# Designing an antibody Fv against a Cro/CI family regulator

The target is a Cro/CI family transcriptional regulator from Pasteurellaceae, or possibly one domain of it.

Target sequence: MTPIEKAIQAVGSQAKLAKALGKKSQFIYRMKKKDGKIATQDISPDKWAEVTGLRKAELFPDYQD

The site spans helical surfaces and a short loop, and the binder is an antibody Fv.

Starting design: VH: QVQLQQSGDDLVKPGASVKLSCKASGYTFTDFSMDWIKQRPGQGLEWIGRIIISLNLIYYNEIFKGKATLTVDISSSTAYIQLSSLSSEDSAVYFCARRDSRLRAMDYWGQGTSVTVSS VL: DIQMTQSPASLSASVGETVTITCRTSGDVGIDLAWYQQKQGKSPQLLVYNANNLADGVPSRFSGSGSVTQYTLKISSLQPEDFGNYYCQHSRGVPITFGGGTKVEIK

The predicted pose of the binder on its target:
Amino acid sequence: MTPIEKAIQAVGSQAKLAKALGKKSQFIYRMKKKDGKIATQDISPDKWAEVTGLRKAELFPDYQD
Amino acid sequence: QVQLQQSGDDLVKPGASVKLSCKASGYTFTDFSMDWIKQRPGQGLEWIGRIIISLNLIYYNEIFKGKATLTVDISSSTAYIQLSSLSSEDSAVYFCARRDSRLRAMDYWGQGTSVTVSS
Amino acid sequence: DIQMTQSPASLSASVGETVTITCRTSGDVGIDLAWYQQKQGKSPQLLVYNANNLADGVPSRFSGSGSVTQYTLKISSLQPEDFGNYYCQHSRGVPITFGGGTKVEIK
């Protein structure tokens, strides 16, 4: 599973994840359709981890390298 | 010294509501999440939900949606759980617990509040 | 949701024995597993986090191990103060769940 798919599963649905982040569902959809990687421009890695209950290393495998 | 001081035990009538408190001290309240856990007599632990205080974000265990409402008062460093439409199944000890995001575990627990629903 | 199967449900052991409690998860929780001790009439206390890290003040006779879907809490040289209930808990996403518990009694 891609990072964004893991985040969606961790919260239960795309709509729930978007709501928890204070974003529209389209925000999540774009990441799914592009490459499944999570962007950090608008929402910090710490906030992604806190919202999803997943470790940052799992959400951002490329940034830890 | 981290402490979570919970409100006193309650005896309540069926169909009523009760609001339990959990006052935090010894740390920055908004830096941690607060979880609530139910334990019926002689039974295991059941997670009710989590409030991520800095984000004002609440997650519920699905079985407690409509039963439990989690809130906080940041100015008094106090977390609350309100239980509605009480029945005998709600008679239990209710714990608040601080979640540390680095440990990904609940490192400090309140002493628990016993709620008894009498008919 | 990830289900937690904890075994045994209860055990009796003598002071000085080594006991082992097992927790199996229905899905991969990685190292996102904690163990709690609850003595009778008290609140739970954190023993182990991240599968194998001892919480502050926990005696070294406690150890956690495991990964993926199978985890173990070991109590070496059981002491009288170790009586009580032990619970595993995963912390991967939401909801979190607890194991059913293991009651440890003196023989």

Binder residues carry H: or L: for the heavy or light chain, and unprefixed residues belong to the target. Numbering is sequential along each chain. All structures and binding effects here are computed, not measured.

The target's helices offer nonpolar A10, V11, A20 and V51 alongside charged K47, E50 and E58, while the loop supplies G53, L54 and R55. Initially, CDR-H2 lies against the helices, and CDR-H3 and the light chain surround the loop. Each candidate is built on, and compared with, the best design so far, called the working design.

## Candidate 1: L:I31L/L:S91T

L:I31 in CDR-L1 rests against R55, and L:S91 in CDR-L3 grazes G53. With these substitutions, the binder is predicted to hold the target about as before, so the working design stays.

The leucine only brushes R55, the threonine remains marginal, and H:Y59 loses its packing against V51. These conservative changes seem to be tolerated.

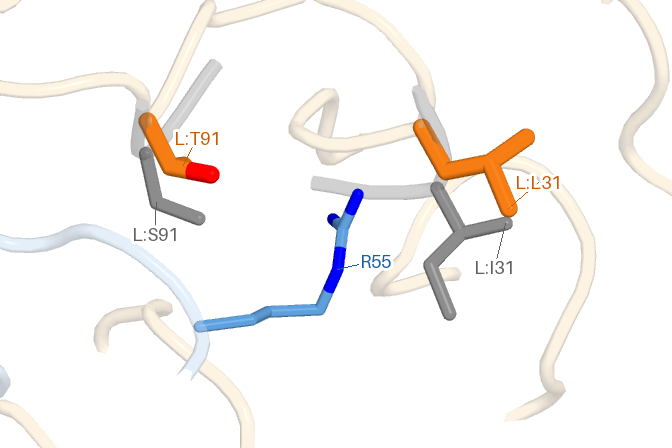
L:I31L/L:S91T near R55, with old side chains gray, new ones orange and target residues blue. The close-ups each come from a single predicted structure, whose polar contacts are dashed; the description keeps to bonds found in a majority of the models.

## Candidate 2: H:S101G/H:R104K

In CDR-H3, H:S101 skims E50, while H:R104 lies along L54 and R55 and hydrogen-bonds to the G53 backbone. The prediction is a regression from the working design.

Lysine keeps the hydrogen bond and the positive charge near R55 but gives up L54. Glycine makes no steady contact, and H:Y59 again loses its V51 packing. Reduced packing or a more flexible loop could be responsible.

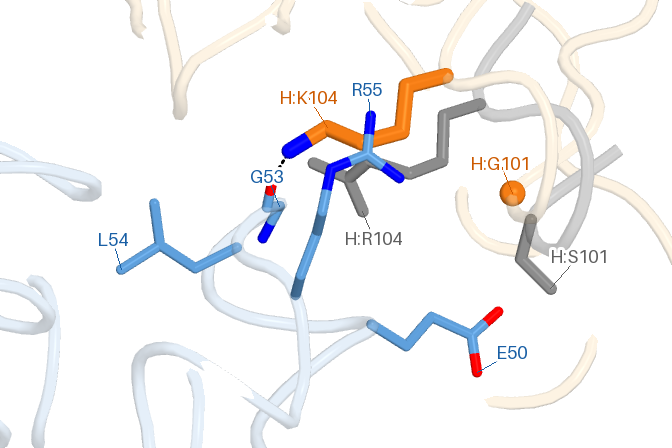
H:S101G/H:R104K with E50, G53, L54 and R55.

## Candidate 3: H:M34I/H:L55Y

H:M34 in CDR-H1 has no steady target contact, and H:L55 in CDR-H2 leans on K47 and E50. Owing to this pair, the modelled complex strengthens, and both substitutions enter the working design.

Isoleucine likewise makes no steady contact, and tyrosine keeps leucine's partners. Its ring may cover their aliphatic stems better, although an indirect contribution from H:M34I cannot be excluded.

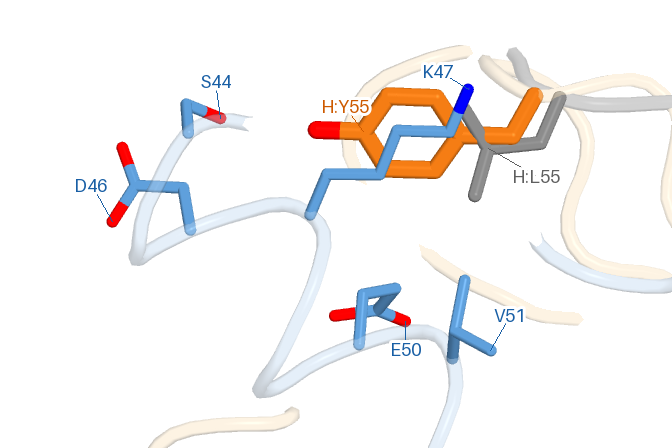
H:L55Y with D46, K47, E50 and V51.

## Candidate 4: L:R92H/L:G93S

In CDR-L3, L:R92 lies against L54 and forms a salt bridge with E58. L:G93 at this stage lightly touches A10, T52, G53 and L54. The sequence containing these substitutions is predicted to bind far more loosely and is dropped.

No reliable pose emerges. Histidine is shorter than arginine and mostly neutral, so it probably sacrifices the salt bridge, while serine may crowd the loop.

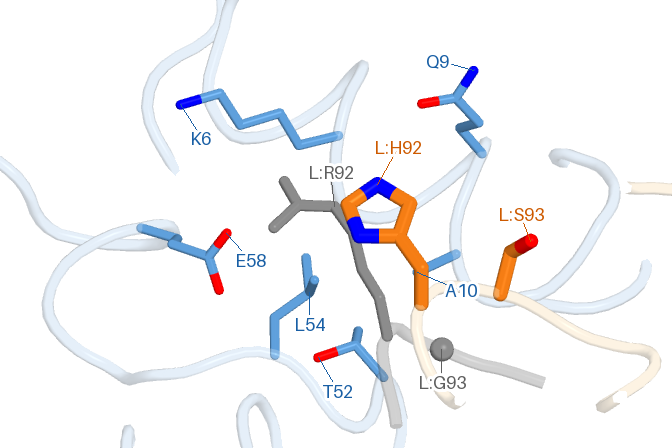
L:R92H/L:G93S with A10, T52, L54 and E58.

## Candidate 5: H:R104Y

H:R104 still contacts L54, R55 and the G53 backbone. Assessed with tyrosine there, the binder outperforms the working design in the prediction, and the substitution is kept.

Tyrosine spreads across G53, L54 and R55 and hydrogen-bonds to the L54 backbone. As the only change, it earns the credit. It likely helps by covering the loop without bringing a positive charge toward R55.

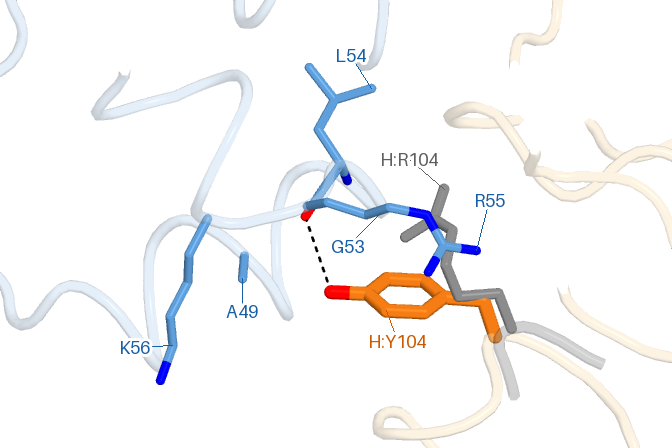
H:R104Y beside G53, L54 and R55.

## Candidate 6: H:Y55D/H:R99K

H:Y55 covers K47 and E50, and H:R99 in CDR-H3 now forms a salt bridge with E50. Think of this pair as a large downgrade to predicted binding; neither substitution is kept.

The pose is too uncertain to show contacts. Plausibly, aspartate removes the ring's packing and repels E50, while lysine pairs with E50 less readily than arginine.

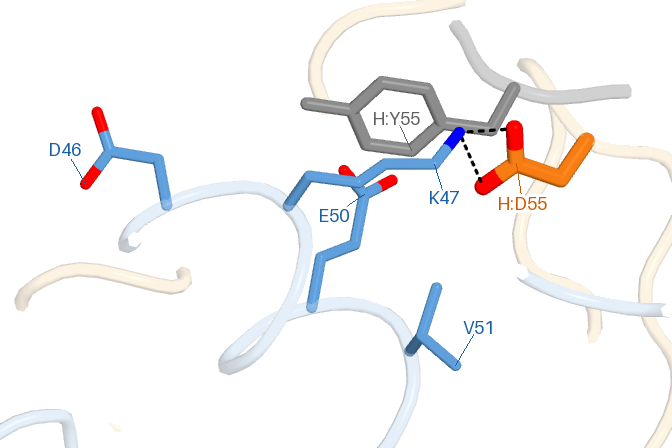
H:Y55D with D46, K47, E50 and V51.

## Candidate 7: L:D32E/L:R92N

L:D32 in CDR-L1 pairs with R55, though it also sits near the like-charged E58. L:R92 engages L54 and E58. With both replaced, the binder is expected to bind far less avidly, and the working design stands.

The pose shifts: glutamate pairs with K56 and asparagine rests on R55. The heavy chain makes new contacts, but H:S33 loses its hydrogen bond to E50, H:Y55 leaves E50, and H:L57 leaves A20. The original salt bridges may help hold the Fv in register.

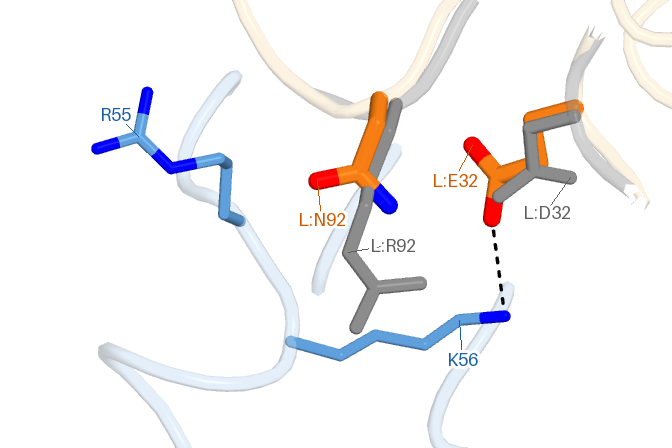
L:D32E/L:R92N near R55 and K56, with the old binder laid onto the new pose.

## Candidate 8: H:Y55V/H:Y104R

H:Y55 lies over K47 and E50, and H:Y104 over G53, L54 and R55. The computed result is a steep regression, so both tyrosines stay.

The binder cannot be placed with confidence. Restoring arginine reverses the favorable change of candidate 5, and the small, branched valine probably adds a packing penalty.

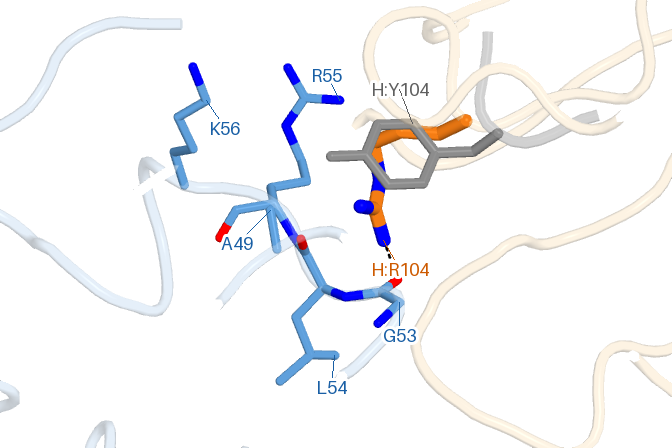
H:Y104R beside G53, L54 and R55.

## Candidate 9: H:L57H/L:R92P

H:L57 in CDR-H2 sits on A20 and V51, while L:R92 spans L54 and E58. Owing to these substitutions, the predicted complex weakens greatly, and they are set aside.

There is no dependable pose to inspect. Polar histidine may suit the nonpolar patch poorly, and proline both removes a charge and constrains the backbone. Either could account for the loss.

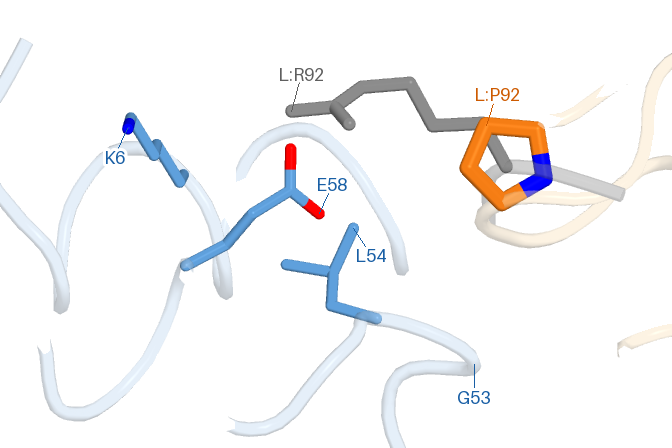
L:R92P with G53, L54 and E58.

## Candidate 10: H:Y55E/L:I31W

H:Y55 contacts K47 and E50, and L:I31 contacts R55. The sequence containing this pair binds much more loosely in the model and is not adopted.

Glutamate forms a salt bridge with K47 but no longer covers E50, which also loses its bridge to H:R99. L:W31 hydrogen-bonds to R55 through its backbone. An acid near E50 may cost more than the new ion pair returns, though the bulky tryptophan could share the blame.

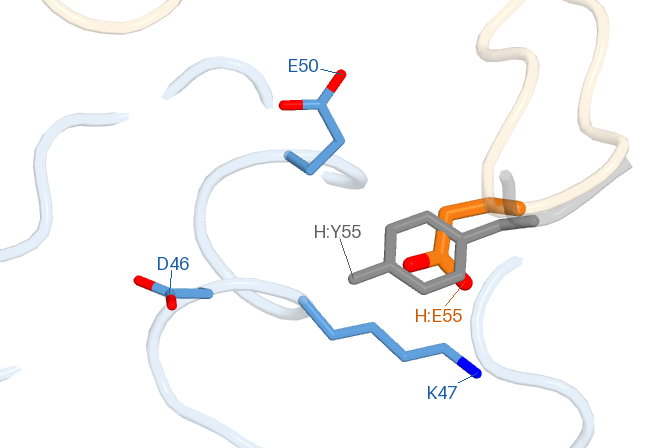
H:Y55E with D46, K47 and E50.

## Candidate 11: L:R92N/L:G93K

L:R92 holds L54 and E58, while L:G93 skims A10 and the stretch from T52 to L54. Assessed computationally, this candidate falls far short of the working design and is discarded.

Asparagine only grazes A10 and L54, and lysine settles against Q9 and A10. H:L57 loses V51, and H:R99 its salt bridge. A positive charge one position along apparently cannot stand in for the arginine.

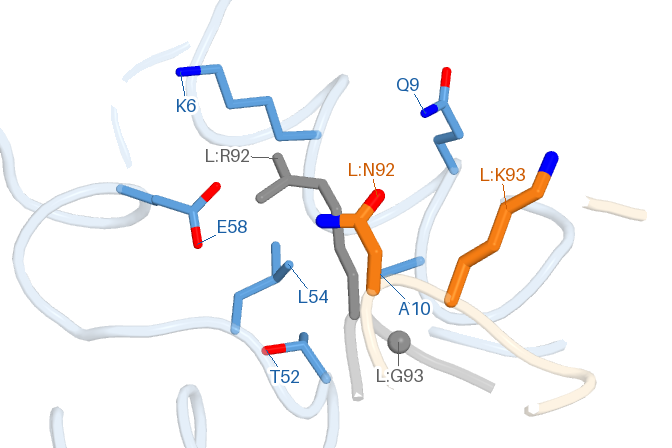
L:R92N/L:G93K with Q9, A10, L54 and E58.

## Candidate 12: H:S54R/H:Y104H

H:S54 in CDR-H2 has no steady contact, whereas H:Y104 covers the target loop and bonds to its backbone. Think of this pair as an upgrade to predicted binding; both substitutions are carried forward.

H:R54 forms a salt bridge with E50, which gives up its bonds to H:S33 and H:R99. Histidine retains packing against L54 and R55 without tyrosine's hydrogen bond, and L:G93 regains a backbone hydrogen bond to G53 that it had at the start. The new bridge is a plausible cause, but neither substitution is tested alone.

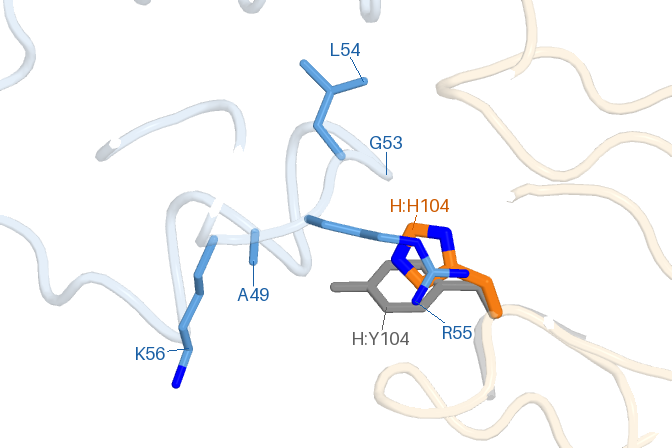
H:Y104H beside G53, L54 and R55.

## Candidate 13: L:I31L/L:V94P

L:I31 rests on R55, and L:V94 in CDR-L3 shares a backbone hydrogen bond with A10. With these substitutions, the binder is predicted to bind much less avidly, so the working design remains.

Leucine keeps R55 and adds a backbone hydrogen bond, and H:H104 gains one to G53. Proline, however, only brushes A10 and T52, and the backbone bonds of CDR-L3 to A10 and G53 vanish. Because L:I31L is tolerated in candidate 1, proline, which lacks an amide hydrogen, is the likelier cause.

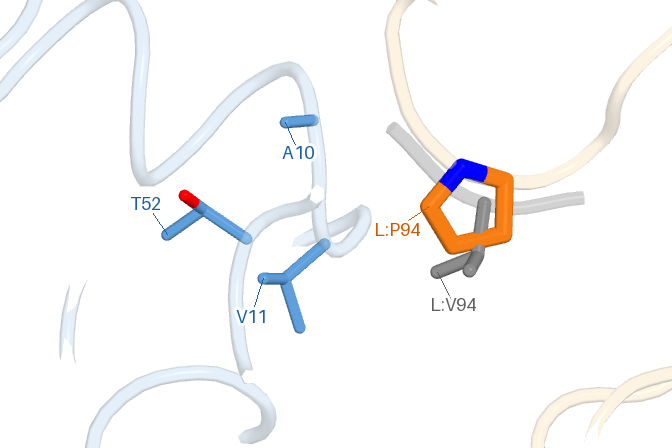
L:V94P with A10, V11 and T52.

## Candidate 14: H:R54S/L:G93N

H:R54 pairs with E50, and L:G93 bonds to the G53 backbone. This candidate is a predicted regression and is not kept.

Serine makes no steady contact, and asparagine leans on A10 instead of bonding to G53. H:S33 and H:H104 gain hydrogen bonds, but packing around L54 and R55 thins. Both the missing salt bridge and the loss of glycine's close fit could matter.

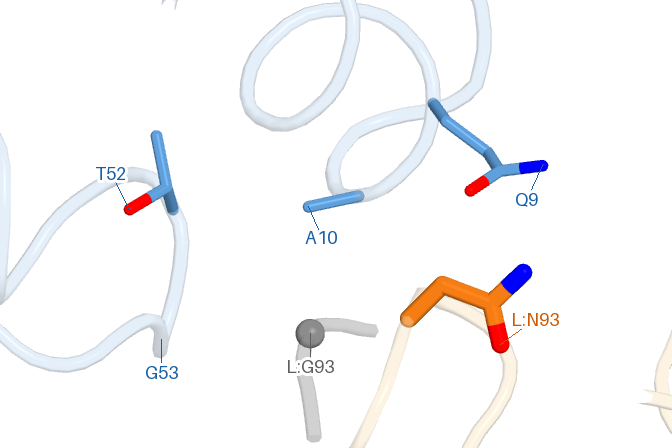
L:G93N with Q9, A10, T52 and G53.

## Candidate 15: H:Y55V/H:R102K

H:Y55 covers K47 and E50, while H:R102 in CDR-H3 scarcely reaches R55. Owing to this pair, the computed complex weakens sharply, and the working design is unchanged.

Valine retains K47 but loses E50, and lysine is as peripheral as the arginine it replaces. Loss of the aromatic ring is the more likely explanation, consistent with candidate 8.

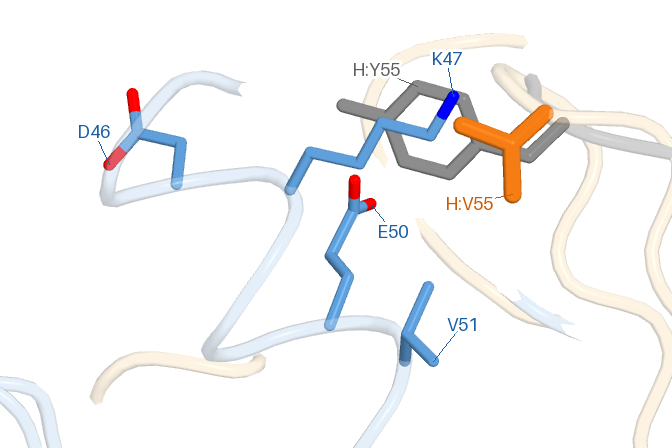
H:Y55V with D46, K47, E50 and V51.

## Candidate 16: H:Y59F/L:R92H

H:Y59 in CDR-H2 lies against V11 and hydrogen-bonds to the V51 backbone, while L:R92 engages L54 and E58. The sequence containing both substitutions is expected to bind more loosely and is left behind.

Phenylalanine, lacking the hydroxyl, only grazes V11 and V51. Histidine keeps L54 without the E58 bridge, and framework residue H:K65 comes near the like-charged K16. The lost polar contacts probably explain the decline, in unknown proportions.

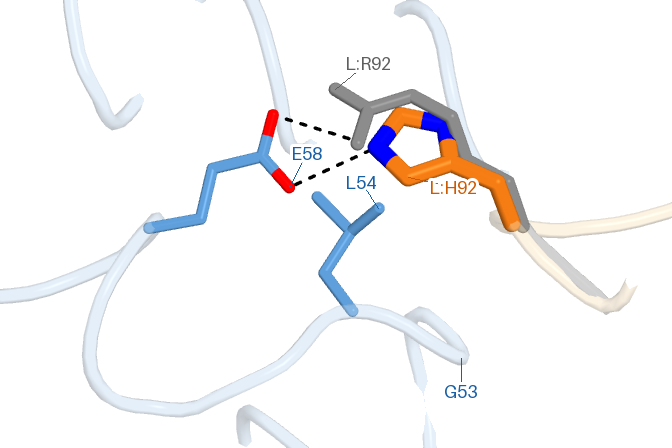
L:R92H with G53, L54 and E58.

## The resulting design

Candidate 12 is the best overall and is predicted to bind far better than the start. It differs by H:M34I/H:S54R/H:L55Y/H:R104H, with the light chain unchanged.

Final design: VH: QVQLQQSGDDLVKPGASVKLSCKASGYTFTDFSIDWIKQRPGQGLEWIGRIIIRYNLIYYNEIFKGKATLTVDISSSTAYIQLSSLSSEDSAVYFCARRDSRLHAMDYWGQGTSVTVSS VL: DIQMTQSPASLSASVGETVTITCRTSGDVGIDLAWYQQKQGKSPQLLVYNANNLADGVPSRFSGSGSVTQYTLKISSLQPEDFGNYYCQHSRGVPITFGGGTKVEIK

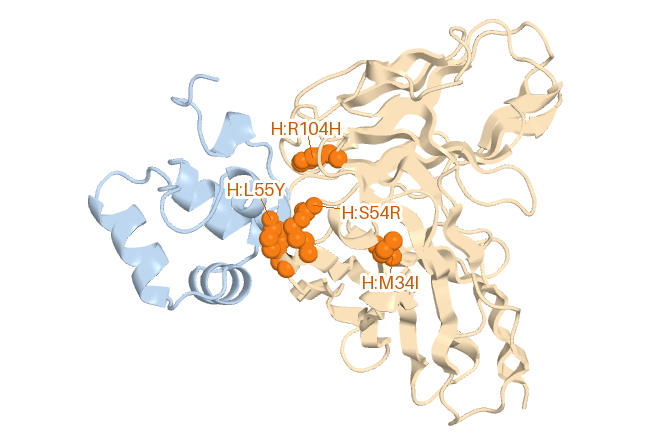
The whole final complex, with the target pale blue, the binder pale orange and side chains that differ from the start as orange spheres.

## What this target wants from a binder

On the helices, the predictions favor tyrosine at H:55 over K47 and E50, with arginine at H:54 to pair with E50. The best design also retains nonpolar H:L57 against A20 and V51, and H:Y59 to hydrogen-bond to the V51 backbone. Small or acidic side chains at H:55 appear only in candidates predicted to be much weaker.

At the loop, the predictions favor a ring at H:104, either tyrosine or, alongside H:R54, histidine, over a positive side chain near R55. They also favor keeping L:D32 opposite R55 and L:R92 opposite E58; every candidate replacing that arginine fares worse. L:G93 and L:V94 supply backbone hydrogen bonds, so larger residues at L:93 and proline at L:94 look best avoided.

Only H:R104Y is tested alone, so the other preferences are inferences from paired substitutions and modelled contacts.